Mutating a nanobody against a putative redox protein

The target is a putative redox protein from Archaeoglobaceae, annotated as a regulator of disulfide bond formation.

Target sequence: MKVRKSVDCIGMFCPTPLFEARKAVEEVEVGEIVEVLADDPSAKKDIPEWAERAGHEVVDVKEDDGVFIIKIRRGV

Starting nanobody, numbered sequentially rather than by an antibody scheme: QLQLVESGGGLVQAGGSLRLSCTASGSTYSMGWFRQGPGKEREFVAYIDARRDRIYYADSVKGRFTISRDNAKNTLYLQMNSLKSEDTAVYYCAADATPRSPEMVWGKGTRVTVSS

The two are predicted to dock like this:
Amino acid sequence: MKVRKSVDCIGMFCPTPLFEARKAVEEVEVGEIVEVLADDPSAKKDIPEWAERAGHEVVDVKEDDGVFIIKIRRGV
Amino acid sequence: QLQLVESGGGLVQAGGSLRLSCTASGSTYSMGWFRQGPGKEREFVAYIDARRDRIYYADSVKGRFTISRDNAKNTLYLQMNSLKSEDTAVYYCAADATPRSPEMVWGKGTRVTVSS
């Protein structure tokens, strides 16, 4: 799964990781994948929920040592 | 299509206050303020999350700035008190037009300069 852009939001708190994710998705083409790294527990819920609501696809969510790794395919 | 127009920016002494306004040309859902200082990336300032009925502030502005909204006037406000030189920036209003909007709509910005 090829990631077009990766955004490091480690150390950021709600709602900043969400706004960084939104910005990154706007910067890629439809069908391309953005990866977001975040350690705020709210981001694990907020970013996927926003992505689905906005017409994007959450293609993977992993957690590694307290860091959430969220991959979003731009859908629109 | 939705347009956002900011006003209220200007030159102010440190410790002073300003109130920014943002008038929307149509329906809005969630709205917020962002800013971009000289040589810096755009950053979150304050946000009204209509979905969760919550208001958020960046740590750097908590206790000094207040976001509010007048739905009858279709206007978002940012009351900025105890201004610091670090608050110098172009301030942007941003909004989702609907709960499912893929992109936020952005205004052109209003400049705030805080002199020491």

All structures and binding outcomes here are computed predictions, and none has been measured.

Problem: In the starting design, the first baseline, the binder's Met104 rests against target Phe19 and Arg22. How does M104Q affect the predicted favourability of binding?

Solution: It goes down sharply, and the mutation is dropped. The variant cannot be placed reliably on the target, so its contacts are unknown. Glutamine is close to methionine in length, but its polar amide is probably a poor substitute for a greasy side chain beside a phenyl ring.

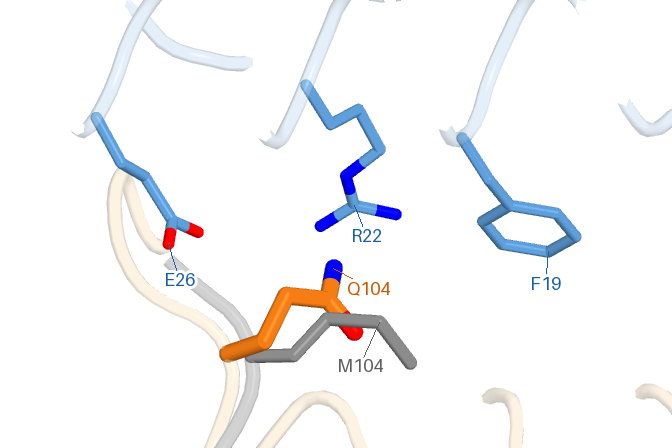
M104Q laid onto the baseline's pose, with the old side chain in gray, the new one in orange, and target Phe19, Arg22 and Glu26 in blue. Here and below, any dashes link polar atoms that lie close in one sampled model; some don't hold up in repeat predictions, and the text doesn't count them.

Problem: The binder's Arg51 forms a salt bridge with target Glu49 and lies against target Arg53, despite their like charges. Claim: the R51Y variant is a better binder than the baseline. Agree or disagree?

Solution: Disagree; it is predicted to bind worse, and the baseline stays. No dependable pose emerges. Tyrosine cannot make the salt bridge, but the trouble may just as well be fitting a stiff, bulky ring where a flexible chain sat.

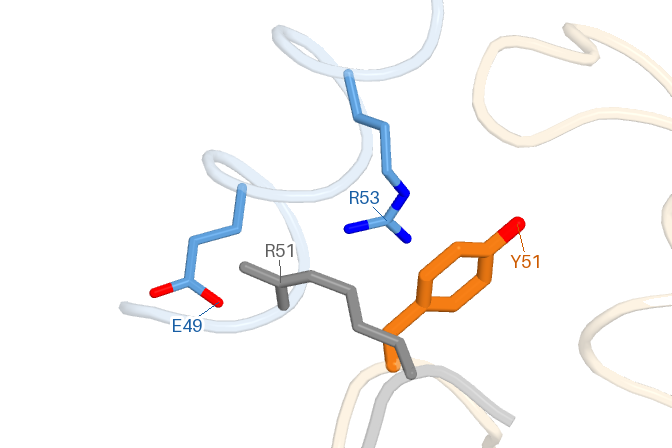
R51Y beside target Glu49 and Arg53.

Problem: The binder's Arg100 only grazes Glu52, Arg53 and Ala54 of the target. What is the expected affinity change for the R100I variant?

Solution: A large decrease, so the mutation is not kept. The bound arrangement is uncertain. Isoleucine is short and branches next to the backbone, which may restrict the shape of this binder loop or leave it unable to reach the target helix.

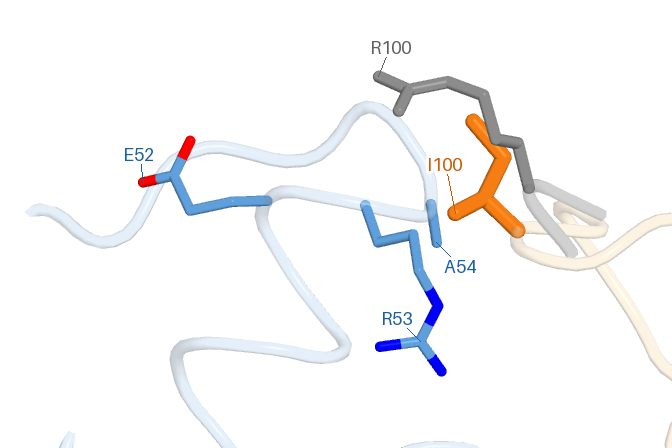
R100I laid onto the baseline's pose, near target Glu52, Arg53 and Ala54.

Problem: The binder's Tyr47 sits against target Phe19. Does the Y47F variant gain or lose affinity for the target?

Solution: It loses a great deal of predicted affinity and is set aside. The mutation removes only a hydroxyl, yet the complex can no longer be modelled with confidence. The known contact with target Phe19 does not explain this, though the extra reach or polarity of tyrosine may matter.

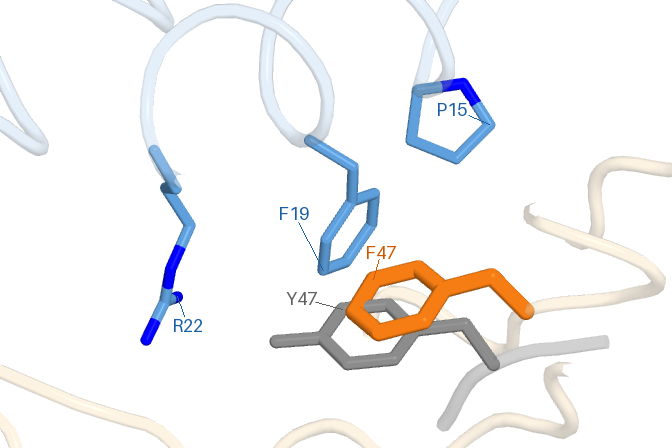
Y47F with target Pro15, Phe19 and Arg22.

Problem: The binder's Thr98 makes no consistent contact with the target. Would you expect T98S to loosen the binder's hold?

Solution: No, the predicted hold is about the same, and the baseline keeps threonine. Ser98 has no regular partner on the target either, which probably makes the missing methyl group unimportant. Elsewhere, the salt bridge from binder Arg51 to target Glu49 disappears at no evident cost.

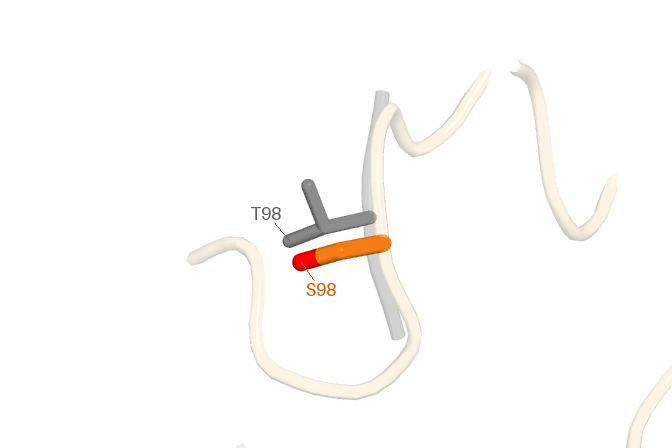
T98S, with no target residue close enough to be drawn.

Problem: The baseline still has Arg100, in glancing contact with target Glu52, Arg53 and Ala54. Could R100F weaken the interaction?

Solution: Unlikely; it is predicted to strengthen it greatly, and this variant becomes the baseline. Phe100 lies against target Glu49, Trp50 and Arg53, and the neighbouring binder Ser101 gains backbone hydrogen bonds to target Arg22 and Trp50. Meanwhile, target Arg53 loses its hydrogen bond to the backbone of binder Pro99 and its like-charge contact with binder Arg51. A flat ring suits a surface made of tryptophan and the carbon stems of charged residues. In this background, the gain may come from that packing together with the rearranged contacts around it.

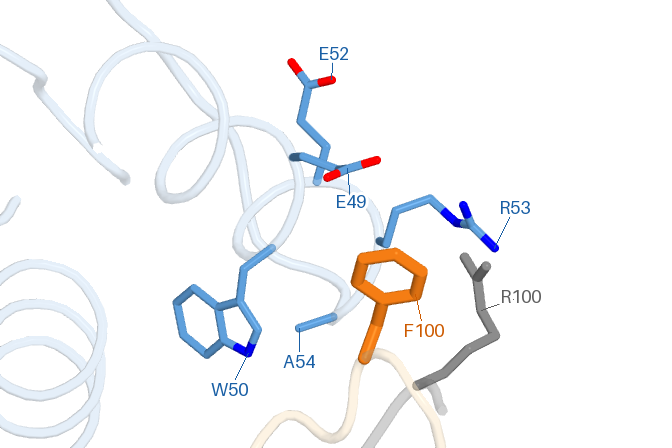
R100F with target Glu49, Trp50, Glu52, Arg53 and Ala54.

Problem: In the new baseline, binder Tyr47 still touches target Phe19. What does Y47W do to the computed favourability of binding?

Solution: It goes up, and Y47W joins R100F in the baseline. Trp47 has the same partner, and its larger ring system plausibly covers target Phe19 better. Like tyrosine, and unlike phenylalanine, it also carries a polar group, although no hydrogen bond to the target is seen. A close approach of like charges between binder Glu103 and target Glu26 also goes away, which may help.

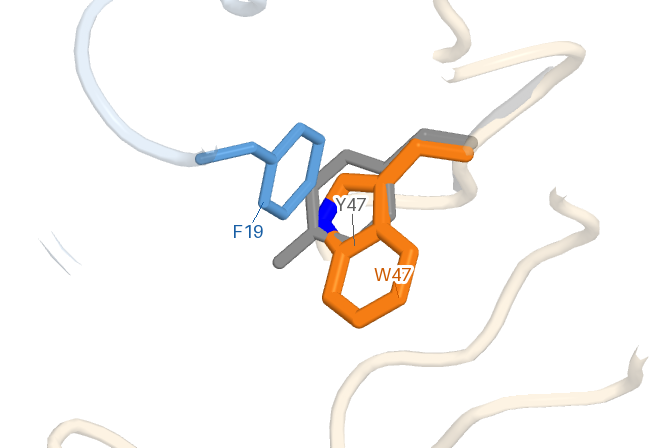
Y47W next to target Phe19.

Problem: The binder's Tyr56 leans on Cys14 and Pro15 in a target loop. Claim: the Y56I variant binds better than the baseline. Agree or disagree?

Solution: Disagree; it is predicted to bind far worse, so Tyr56 stays. The variant has no trustworthy pose. Aromatic rings often stack well on proline, and isoleucine, although hydrophobic, probably lacks the reach and flat face to cover this loop.

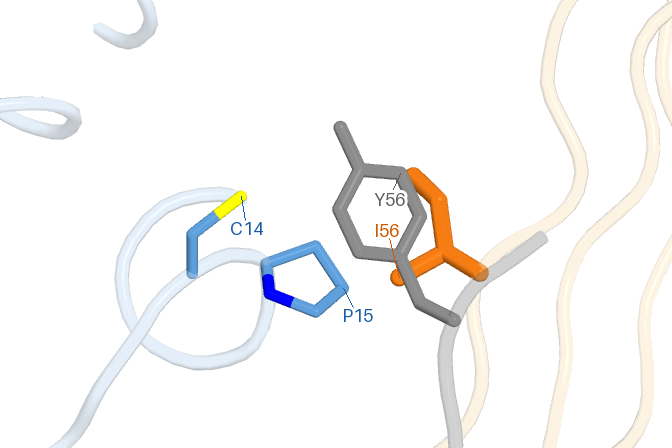
Y56I beside target Cys14 and Pro15.

Problem: The binder's Glu103 touches target Glu26 and forms a salt bridge with target Arg74. What affinity change is expected from the charge reversal E103R?

Solution: An increase in predicted affinity, and E103R is carried forward with the other two mutations. Arg103 still touches target Glu26 and adds a hydrogen bond to the backbone of target Val76, while the salt bridge gives way to a like-charge pairing with target Arg74. The new bond, perhaps helped by a positive charge near the acidic Glu26, seems to outweigh that penalty.

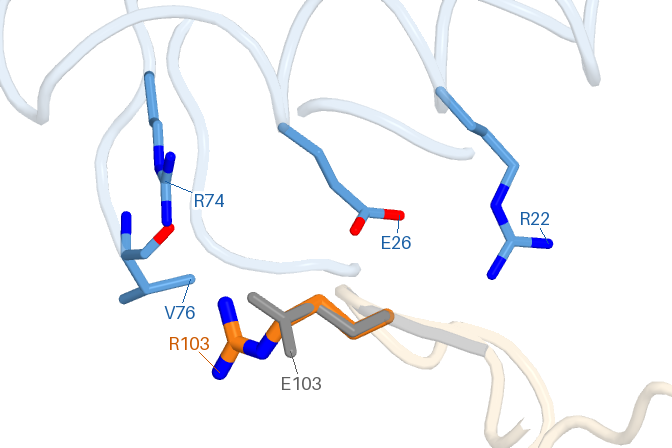
E103R among target Arg22, Glu26, Arg74 and Val76.

Problem: The binder's Asp96 forms a salt bridge with Arg22 on a target helix. Tell me whether the D96Y variant gains or loses affinity.

Solution: It is computed to lose affinity heavily, and the baseline stands. Its contacts cannot be assigned with any certainty. Tyrosine removes the negative charge that pairs with target Arg22 and adds considerable bulk, and either could be responsible.

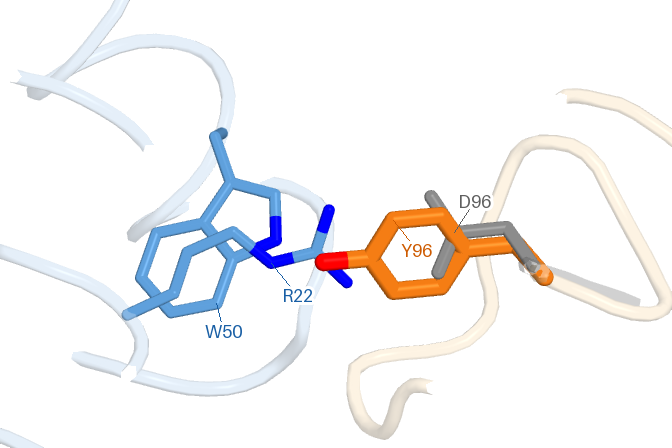
D96Y laid onto the baseline's pose, with target Arg22 and Trp50.

Problem: The binder's Phe100 lies against target Glu49, Trp50 and Arg53. Would you expect F100R, which restores the original residue, to loosen the hold?

Solution: No, the modelled hold is essentially unchanged, and the baseline retains Phe100. Arg100 now rests on target Arg53, which regains its hydrogen bond to the backbone of binder Pro99 and its like-charge contact with binder Arg51. Binder Ser101 loses its backbone bonds to target Arg22 and Trp50. The loop appears to have two workable arrangements. Phenylalanine's earlier advantage fades with Trp47 and Arg103 in the binder, suggesting that a mutation's worth depends on the rest of the interface.

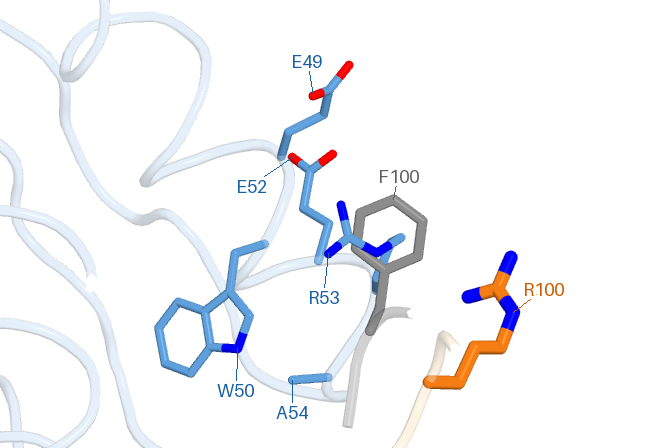
F100R with target Glu49, Trp50, Glu52, Arg53 and Ala54.

Problem: Binder Asp96 pairs with the positive charge of target Arg22. Could D96R weaken the interaction with the target?

Solution: Yes, it is predicted to weaken it severely, and the mutation is discarded. No reliable structure of the complex results. The likely cause is that an attractive pair is replaced by two arginines that repel each other.

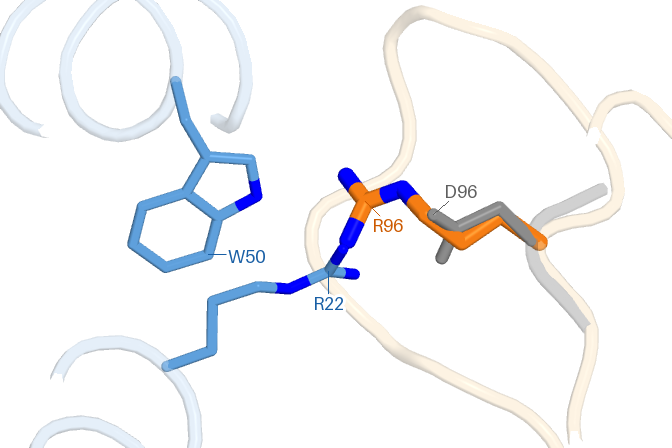
D96R laid onto the baseline's pose, near target Arg22 and Trp50.

Problem: The binder's Arg103 touches target Glu26, sits near target Arg74 and hydrogen-bonds to the backbone of target Val76. How is the predicted favourability of binding affected by R103P?

Solution: It falls steeply, so Arg103 remains. Where this variant would sit is unclear. Proline cannot donate the hydrogen bond or reach as far as glutamate or arginine, and its ring may also distort the backbone next to binder Met104.

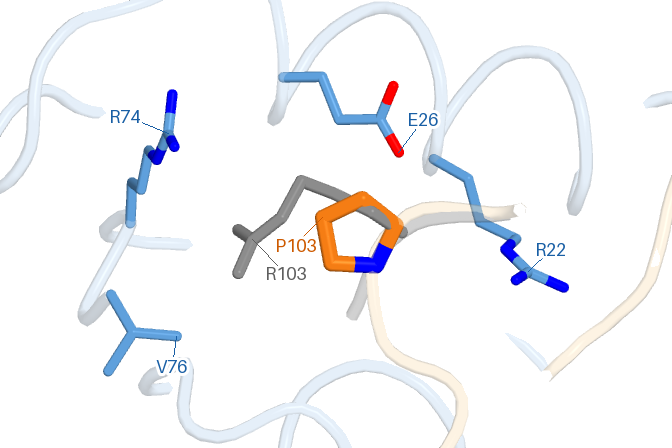
R103P with target Arg22, Glu26, Arg74 and Val76.

Problem: The binder's Trp47 presses against target Phe19. Claim: the W47M variant is a better binder than the baseline. Agree or disagree?

Solution: Disagree; its predicted binding is far worse, and Trp47 is kept. The pose is too uncertain to read contacts from. A slim, flexible methionine probably cannot replace a broad ring. Since phenylalanine also fares badly in the starting design, hydrophobicity alone does not seem to be enough here.

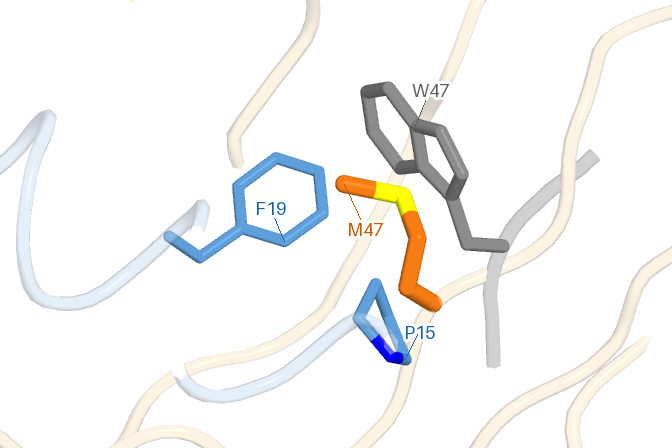
W47M near target Pro15 and Phe19.

Problem: D96G removes the side chain through which binder Asp96 pairs with target Arg22. What is the expected affinity change?

Solution: A large decrease, and Asp96 stays. This variant also lacks a convincing pose. Glycine adds neither bulk nor positive charge, although it may make the backbone more flexible. All three replacements at this position remove the salt bridge, making that the simplest explanation for their losses.

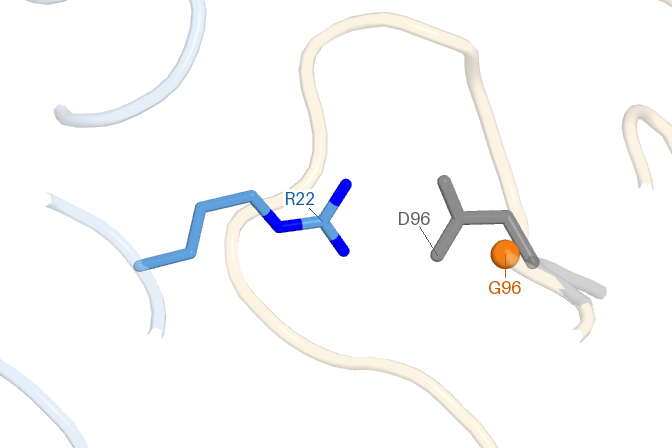
D96G beside target Arg22.

Problem: In the baseline, binder Arg51 forms a salt bridge with target Glu49. Does the R51T variant gain or lose affinity?

Solution: Neither; predicted affinity is about the same, and the baseline keeps Arg51. Thr51 makes no lasting contact with the target, so this salt bridge appears dispensable, as the T98S variant also suggests. The loss with R51Y may therefore reflect tyrosine's bulk, though that mutation is made in a different background.

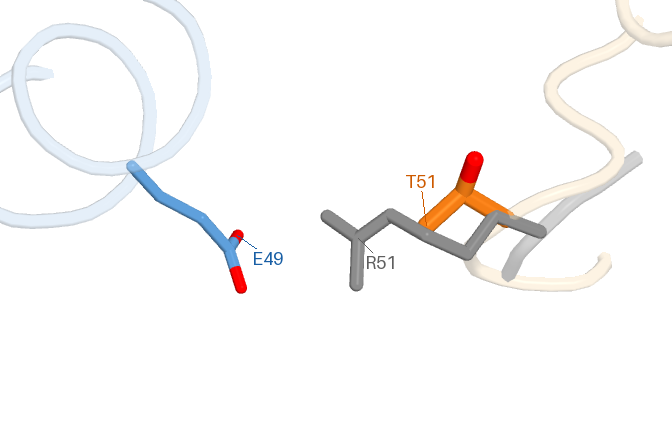
R51T with target Glu49.

The best design overall carries Y47W, R100F and E103R. It is predicted to bind far better than the starting nanobody, and its interface is modelled with confidence.

Final sequence: QLQLVESGGGLVQAGGSLRLSCTASGSTYSMGWFRQGPGKEREFVAWIDARRDRIYYADSVKGRFTISRDNAKNTLYLQMNSLKSEDTAVYYCAADATPFSPRMVWGKGTRVTVSS

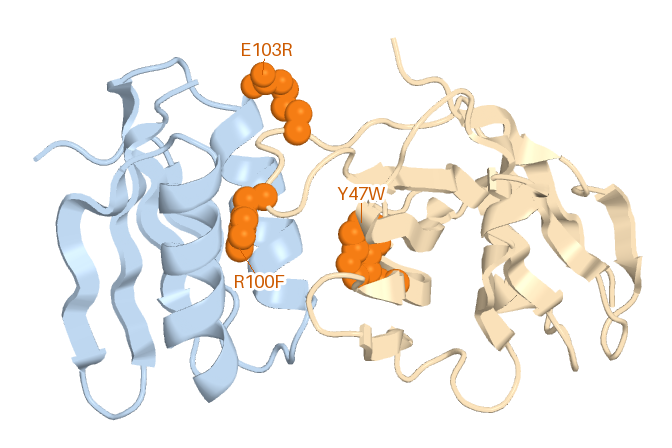
The whole final complex, with the target in pale blue, the binder in pale orange and the side chains that differ from the start as orange spheres.

The predictions favour a binder that covers target Phe19 with large, mostly nonpolar side chains and meets target Arg22 with a negative charge. That means tryptophan at binder position 47, with tyrosine second best, methionine at 104 and aspartate at 96. They also favour keeping the ring of binder Tyr56 against target Cys14 and Pro15. Binder Phe34 and Phe44 add to the cover of target Phe19, while binder Glu41 and Arg52 form salt bridges with target Lys23 and Asp46 respectively, but no variant tests these positions.

At binder position 103, the predictions prefer an arginine that reaches the backbone of target Val76. Position 100 does well with phenylalanine against target Glu49, Trp50 and Arg53, although arginine serves about equally once the binder has Trp47 and Arg103. Serine at 98 and threonine at 51 make little difference. The binder changes to avoid are loss of the acid at 96, glutamine at 104, phenylalanine or methionine at 47, isoleucine at 56 or 100, proline at 103 and, less severely, tyrosine at 51.